Substitutions in a nanobody directed at an archaeal nicotinamide-nucleotide adenylyltransferase

The target is nicotinamide-nucleotide adenylyltransferase, an enzyme of NAD biosynthesis, from a Candidatus Aenigmatarchaeota archaeon. Its site consists mainly of loops and helices that mix charged and aromatic side chains. The binder is a 123-residue nanobody (VHH). All structures and binding outcomes described here are computed predictions, and none has been measured experimentally.

Target sequence: MKALFIGRFQPFHKGHLHAIKRAMKKFDLTVAIGSSDKSNTKSNPFSFEERKRMIEACLGDKVKIIDAEDKRTDEEWAESLMKKAEFDVVITGSEWIKKCFKNKKEILDPDFLEPKKYNGTRIREMIAKGKKWEHLVPPQVRKIIREIDGEKRIKELYEGD

Starting binder sequence: QVQLQESGGGLVQAGGSLRLSCAASGRIDDDFTMGWFRQAPGKEREFVTAIRWSGGSTNYADSVKGRFTISRDNAKNTAYLQMNSLKPEDTAVYYCAGLDAFGGPSFDEVDYWGQGTQVTVSS

In silico complex, binder last:
Amino acid sequence: MKALFIGRFQPFHKGHLHAIKRAMKKFDLTVAIGSSDKSNTKSNPFSFEERKRMIEACLGDKVKIIDAEDKRTDEEWAESLMKKAEFDVVITGSEWIKKCFKNKKEILDPDFLEPKKYNGTRIREMIAKGKKWEHLVPPQVRKIIREIDGEKRIKELYEGD
Amino acid sequence: QVQLQESGGGLVQAGGSLRLSCAASGRIDDDFTMGWFRQAPGKEREFVTAIRWSGGSTNYADSVKGRFTISRDNAKNTAYLQMNSLKPEDTAVYYCAGLDAFGGPSFDEVDYWGQGTQVTVSS
């Protein structure tokens, strides 16, 4: 069976990697990077290409990666994904995304590792405050964030306003 | 930066109504989605409802459809949750949640949380 795993990955972290690896054991997996058209904001600091690079650095070519741009309607959003990939199952924790695929696809919750510890908002906040964050992401992601000056970017975005 | 300030809540008898408010301070985009989660004692936090800032599209958990209505006032950057026909099982702490992304808030992707407000529905 083919599955679509949907997330923002801002940034890609150990919780994501855990859930994706478990899904890969059961499914032919495609990963959709949500809000792919957003970058350089407090909530969405990394571009689609940066997030794709983070995932590829951890998983290589073992998963297909597609973009999921925000759309004005649920219908447009769901149709855009069904055009980009074949899937029978959608893996998401978002009730809104579940609504988009209700009666169209089978829906499963992701098996996230310790979601209170491993979540993007917490990681971004820790980076902004100069707290230790490196243990929350895979080593390959840590390396990429440093290469692109991601810590500086996030700190500046939190200081902006 | 966006901060969410909740108000409303309280004690009400079964069949009664309450209205919650969630005011966002700071800049929010048209793609912003705001809503509520709730957490009953000893249970996991669960999705209740959400509204897209642009266009006003809504989503409701099955358990609240027909009884709860979410709305927004863009001029005040405020979302409202009208809760009618309240049941004892609606007793929970209600948390306002916001996300700067399509897909609305979920347990693993919430950009902003409110402080929570207690709703208690007596028999």

Residues are numbered sequentially along each chain, not by an antibody scheme. Initially, the binder's CDR1 meets target K38, its CDR2 lies against target W96, and its CDR3 spans target residues including R8, W77, S94 and R124. Each round makes substitutions in the running best, at first the starting binder.

1. With D100S, G104A, F107N and D111N, affinity is estimated to be far lower than that of the running best. Beforehand, binder D111 forms salt bridges with target R8 and R124, and binder F107 rests against target P115. The variant cannot be placed reliably. Loss of negative charge or aromatic surface may contribute, but the substitutions cannot be judged separately, and none is kept.

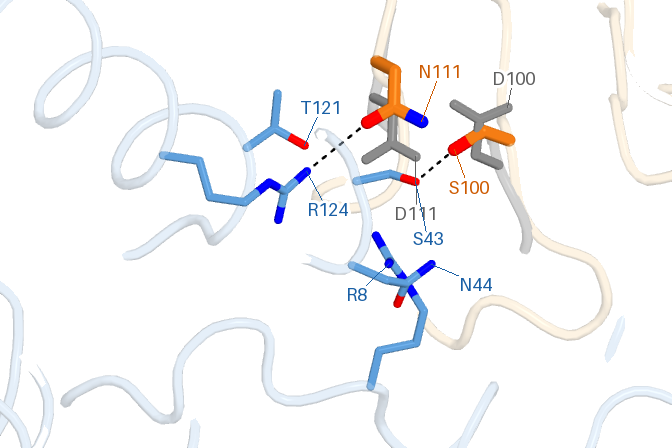
D111N and D100S near target R8, S43, N44 and R124, with old side chains gray, new ones orange and target residues blue. These views use one predicted model apiece and draw its polar contacts as dashes; the text follows the consensus of the predictions, so the two can differ.

2. Following R52N, A101S, F102R and G103R, the target is predicted to be bound better, and this variant becomes the running best. Binder G103 offers only a backbone hydrogen bond to target S94. Arginine there forms a salt bridge with target D74, hydrogen bonds to the K71 and T73 backbone, and lies against W77, W96 and I97. Binder position 102 trades target D70, W77 and C100 for R72, position 101 leaves target R8, and position 52 stays on target W96. Arginine's long stem and charged tip appear to suit an aromatic patch with an acidic edge, although the gain belongs to the whole set.

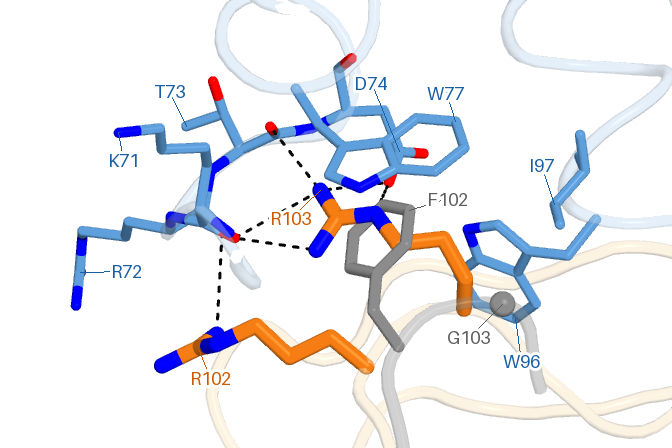
F102R and G103R near target K71, R72, T73, D74, W77 and W96.

3. D31S and G104H in the binder are expected to lower affinity greatly. In the running best, binder D31 forms a salt bridge with target K38, and the binder G104 backbone hydrogen bonds to target S94. The variant has no dependable pose, so the lost charge and the added bulk cannot be told apart as causes. The pair is discarded.

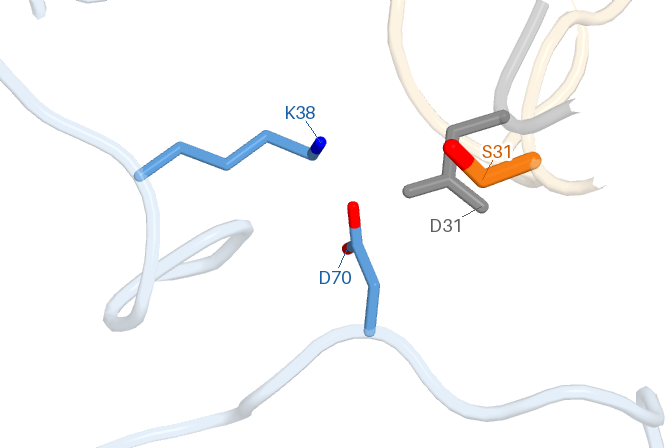
D31S near target K38 and D70.

4. Given P105F, binding is expected to be greatly improved, and the substitution is carried forward. Binder P105 makes no lasting target contact, whereas F105 hydrogen bonds through its backbone to target S94. Binder R103 also gains hydrogen bonds to target R72 and S94. The new ring has no evident packing partner, so the benefit may come from removing proline, which restricts the backbone and lacks an amide hydrogen.

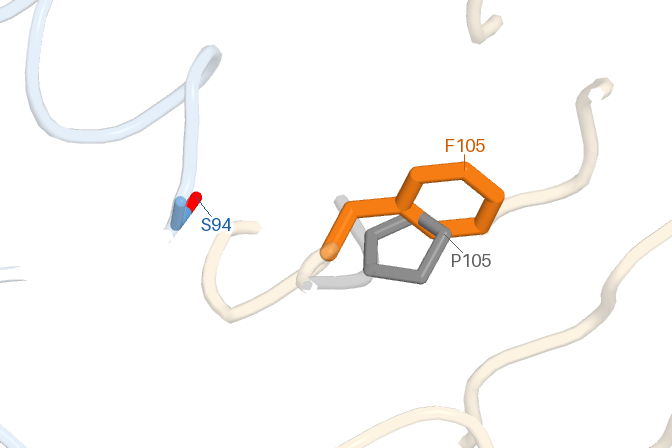
P105F near target S94.

5. With G104H and F107Y installed, the nanobody is predicted to be a superior binder and becomes the running best. Binder G104 only grazes the target, while H104 fits against target R8, G34 and I97. Binder Y107 keeps the contacts of phenylalanine with target P115 and K116, and the binder Y60 backbone gains a hydrogen bond to target K99. Histidine plausibly fills unused space, though its effect is not isolated. Its presence here suggests that the loss in round 3 reflects D31S or the earlier loop containing P105.

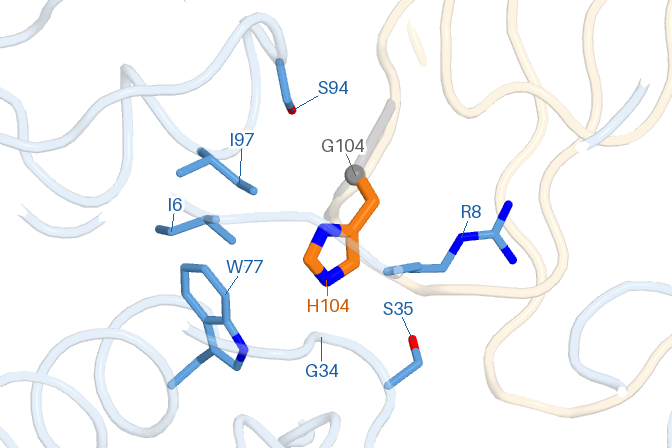
G104H near target R8, G34, S94 and I97.

6. With D111L introduced, predicted affinity falls, and D111 is retained. Leucine still touches target S43 but cannot form the salt bridges with target R8 and R124. Binder Q1 and D31 also lose their packing against target K42 and K38, respectively. A hydrophobic side chain appears poorly matched to this basic patch.

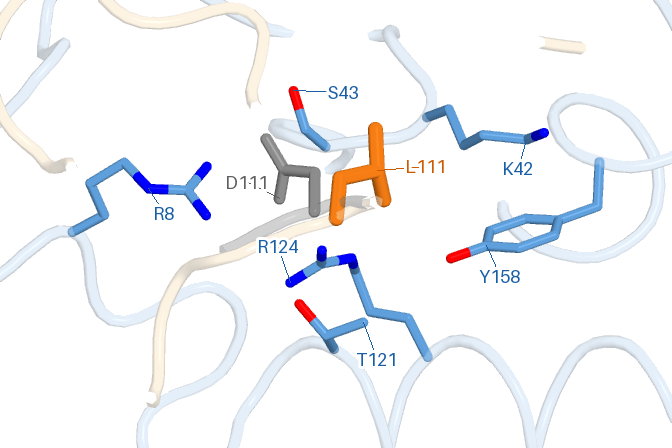
D111L near target R8, S43 and R124.

7. The V110I variant's affinity is estimated to be close to that of the running best, which keeps valine. Either residue hydrogen bonds to target T121 through its backbone, an interaction that an extra side-chain carbon would probably not affect.

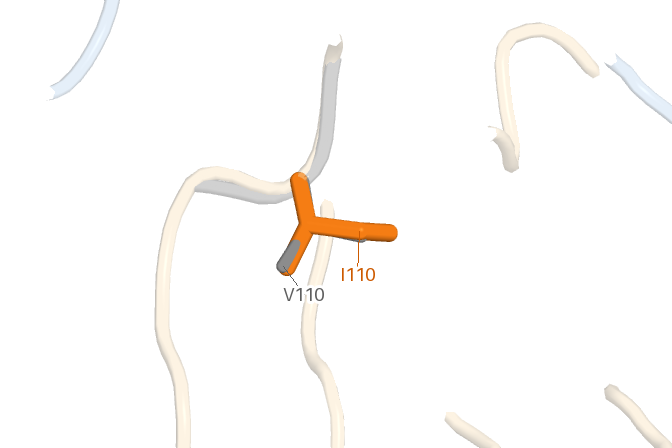
V110I, with no target residue near enough to be drawn.

8. Following A50Y, S57Y, Y107F and D108E, the target is predicted to be bound far worse, and the set is dropped. In the running best, binder A50 and S57 sit against target W96, binder Y107 against target P115 and K116, and binder D108 against target F112. No reliable complex emerges for the variant. The tyrosines may crowd W96, but the more conservative substitutions could also contribute.

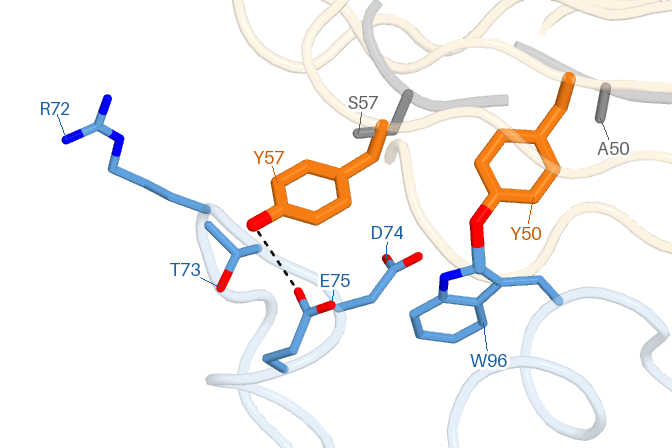
S57Y and A50Y near target R72, T73, D74, E75 and W96.

9. R103F in the binder is expected to lower affinity, so arginine stays. Phenylalanine touches a broad target surface, including W77, W96, I97 and C100, and preserves the backbone hydrogen bond to S94. It forfeits the salt bridge with target D74 and the hydrogen bonds to the backbone of K71, R72 and T73. Wider packing apparently does not make up for arginine's polar interactions.

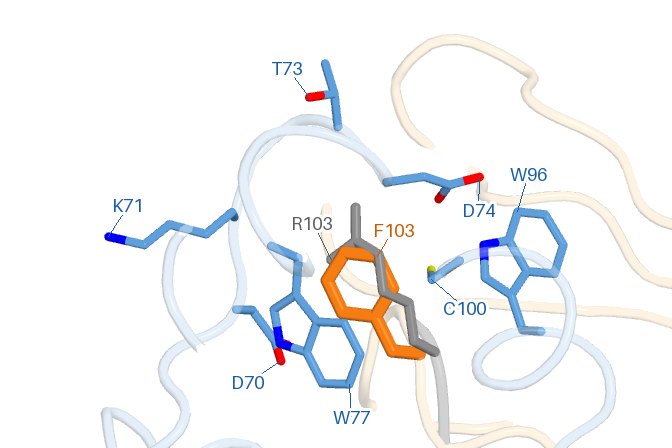
R103F near target K71, T73, D74, W77, W96 and C100.

10. Given D111E, binding is expected to be diminished, and aspartate again remains. Glutamate keeps the salt bridges with target R8 and R124 and adds a hydrogen bond to target S43, so the local contacts do not explain the decline. As with leucine, binder Q1 and D31 lose packing elsewhere. Side-chain length may therefore matter alongside charge, perhaps by setting how the binder sits.

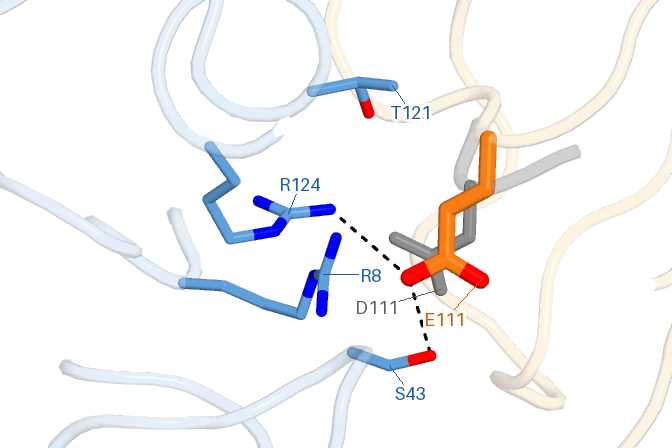
D111E near target R8, S43, T121 and R124.

11. With N52R installed, restoring the starting residue, the nanobody is predicted to be an inferior binder. Arginine maintains contact with target W96 and adds a salt bridge with target D74, but binder Q1 and D31 again lose packing. It may compete with binder R103, which already pairs with D74, or shift the binder. N52 is kept.

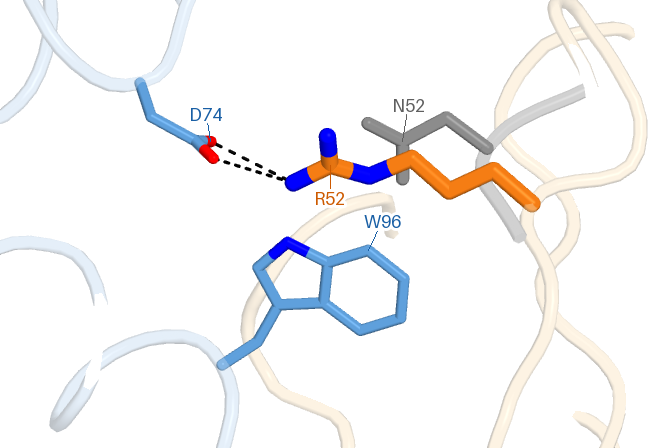
N52R near target D74 and W96.

12. With D31T, I51L, R102Q and Y112W introduced, computed affinity falls, and the running best stands. Binder T31 replaces a salt bridge to target K38 with a hydrogen bond, while binder D100 takes up a salt bridge with that lysine. Binder W112 lacks tyrosine's hydrogen bond to target S43. Binder Q102 stays against target D70 without the like charge near target R72, and binder position 51 remains marginal. The polar losses may outweigh any relief of repulsion, but no single cause is established.

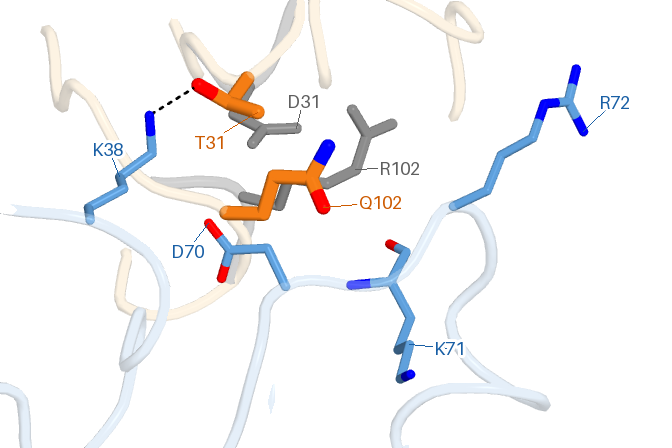
D31T and R102Q near target K38, D70, K71 and R72.

13. The S54R variant's affinity is estimated to be similar to that of the running best, and it is not adopted. Binder S54 only brushes target R72, and arginine finds no consistent partner, as might be expected at the rim of an interface.

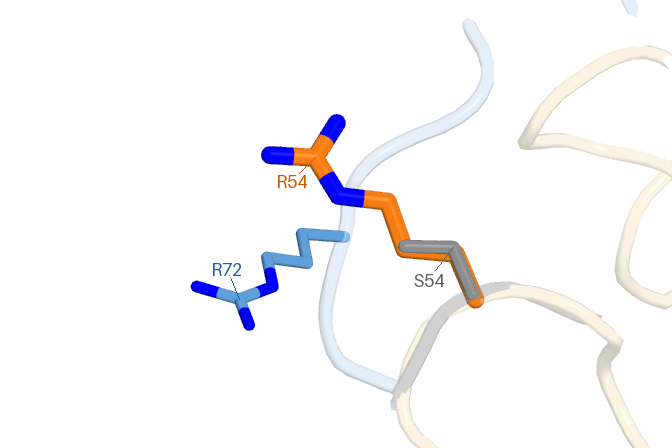
S54R near target R72.

14. Following A50Y and T58I, the target is predicted to be bound far worse, and neither is kept. Binder Y50 touches target E95 as well as W96, while binder position 58 makes little contact before or after. New contacts appear, including a hydrogen bond from binder S57 to target D74, but binder N52 loses its packing against target W96, as does binder D31 against target K38. Together with round 8, this suggests that bulk at position 50 displaces the binder, although A50Y is never tested alone.

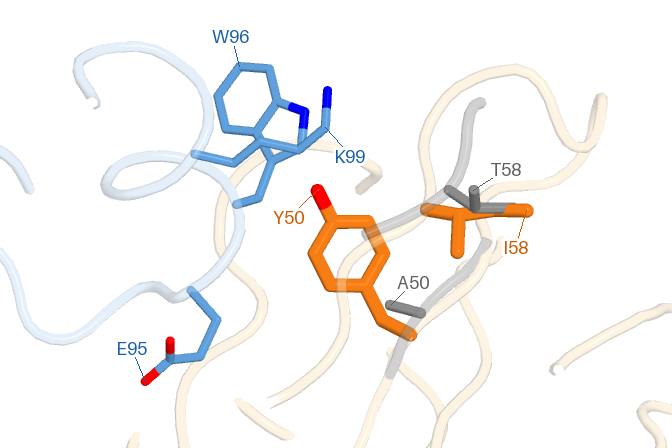
A50Y and T58I near target E95, W96 and K99.

15. D30E in the binder is expected to leave affinity about the same, and the running best is unchanged. Binder D30 scarcely reaches target R72, and the longer glutamate makes no persistent contact, which suggests another peripheral position.

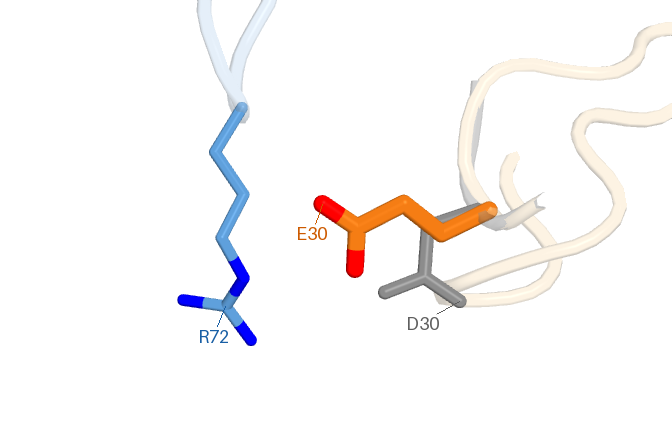
D30E near target R72.

The best design overall is that of round 5, which carries R52N, A101S, F102R, G103R, G104H, P105F and F107Y. It is predicted to bind far better than the starting nanobody, and its interface is modelled with confidence.

Final binder sequence: QVQLQESGGGLVQAGGSLRLSCAASGRIDDDFTMGWFRQAPGKEREFVTAINWSGGSTNYADSVKGRFTISRDNAKNTAYLQMNSLKPEDTAVYYCAGLDSRRHFSYDEVDYWGQGTQVTVSS

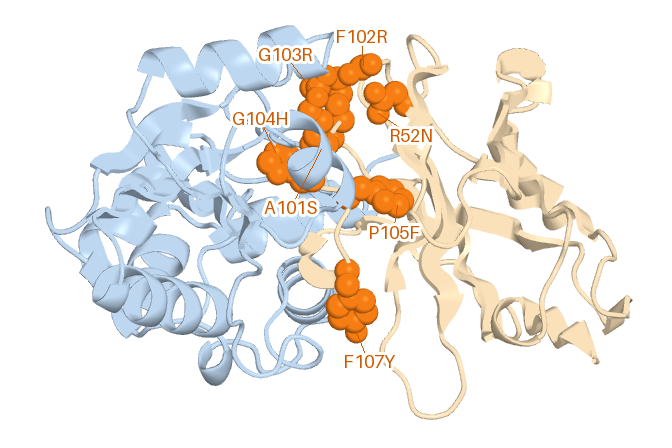
The final complex, with the target pale blue, the binder pale orange and side chains that differ from the start as orange spheres.

The predictions favor an interface carried mainly by CDR3. Single substitutions support arginine at binder position 103, reaching past target W77 and W96 to D74 and the nearby backbone, and aspartate at 111, facing target R8 and R124. They also favor phenylalanine over proline at 105, where the backbone meets target S94, and asparagine over arginine at 52. Evidence from combined substitutions is less certain, but points to histidine at binder position 104, an aromatic ring at 107 against target P115 and K116, aspartate at 31 beside target K38, and a small residue at 50 against target W96.

The substitutions tried at binder positions 30, 54 and 110 make little predicted difference. The predictions argue against bulky side chains on the CDR2 face beside target W96, against hydrophobic replacements for the charged residues at binder positions 103 and 111, and against lengthening the acid at 111, even when its salt bridges survive.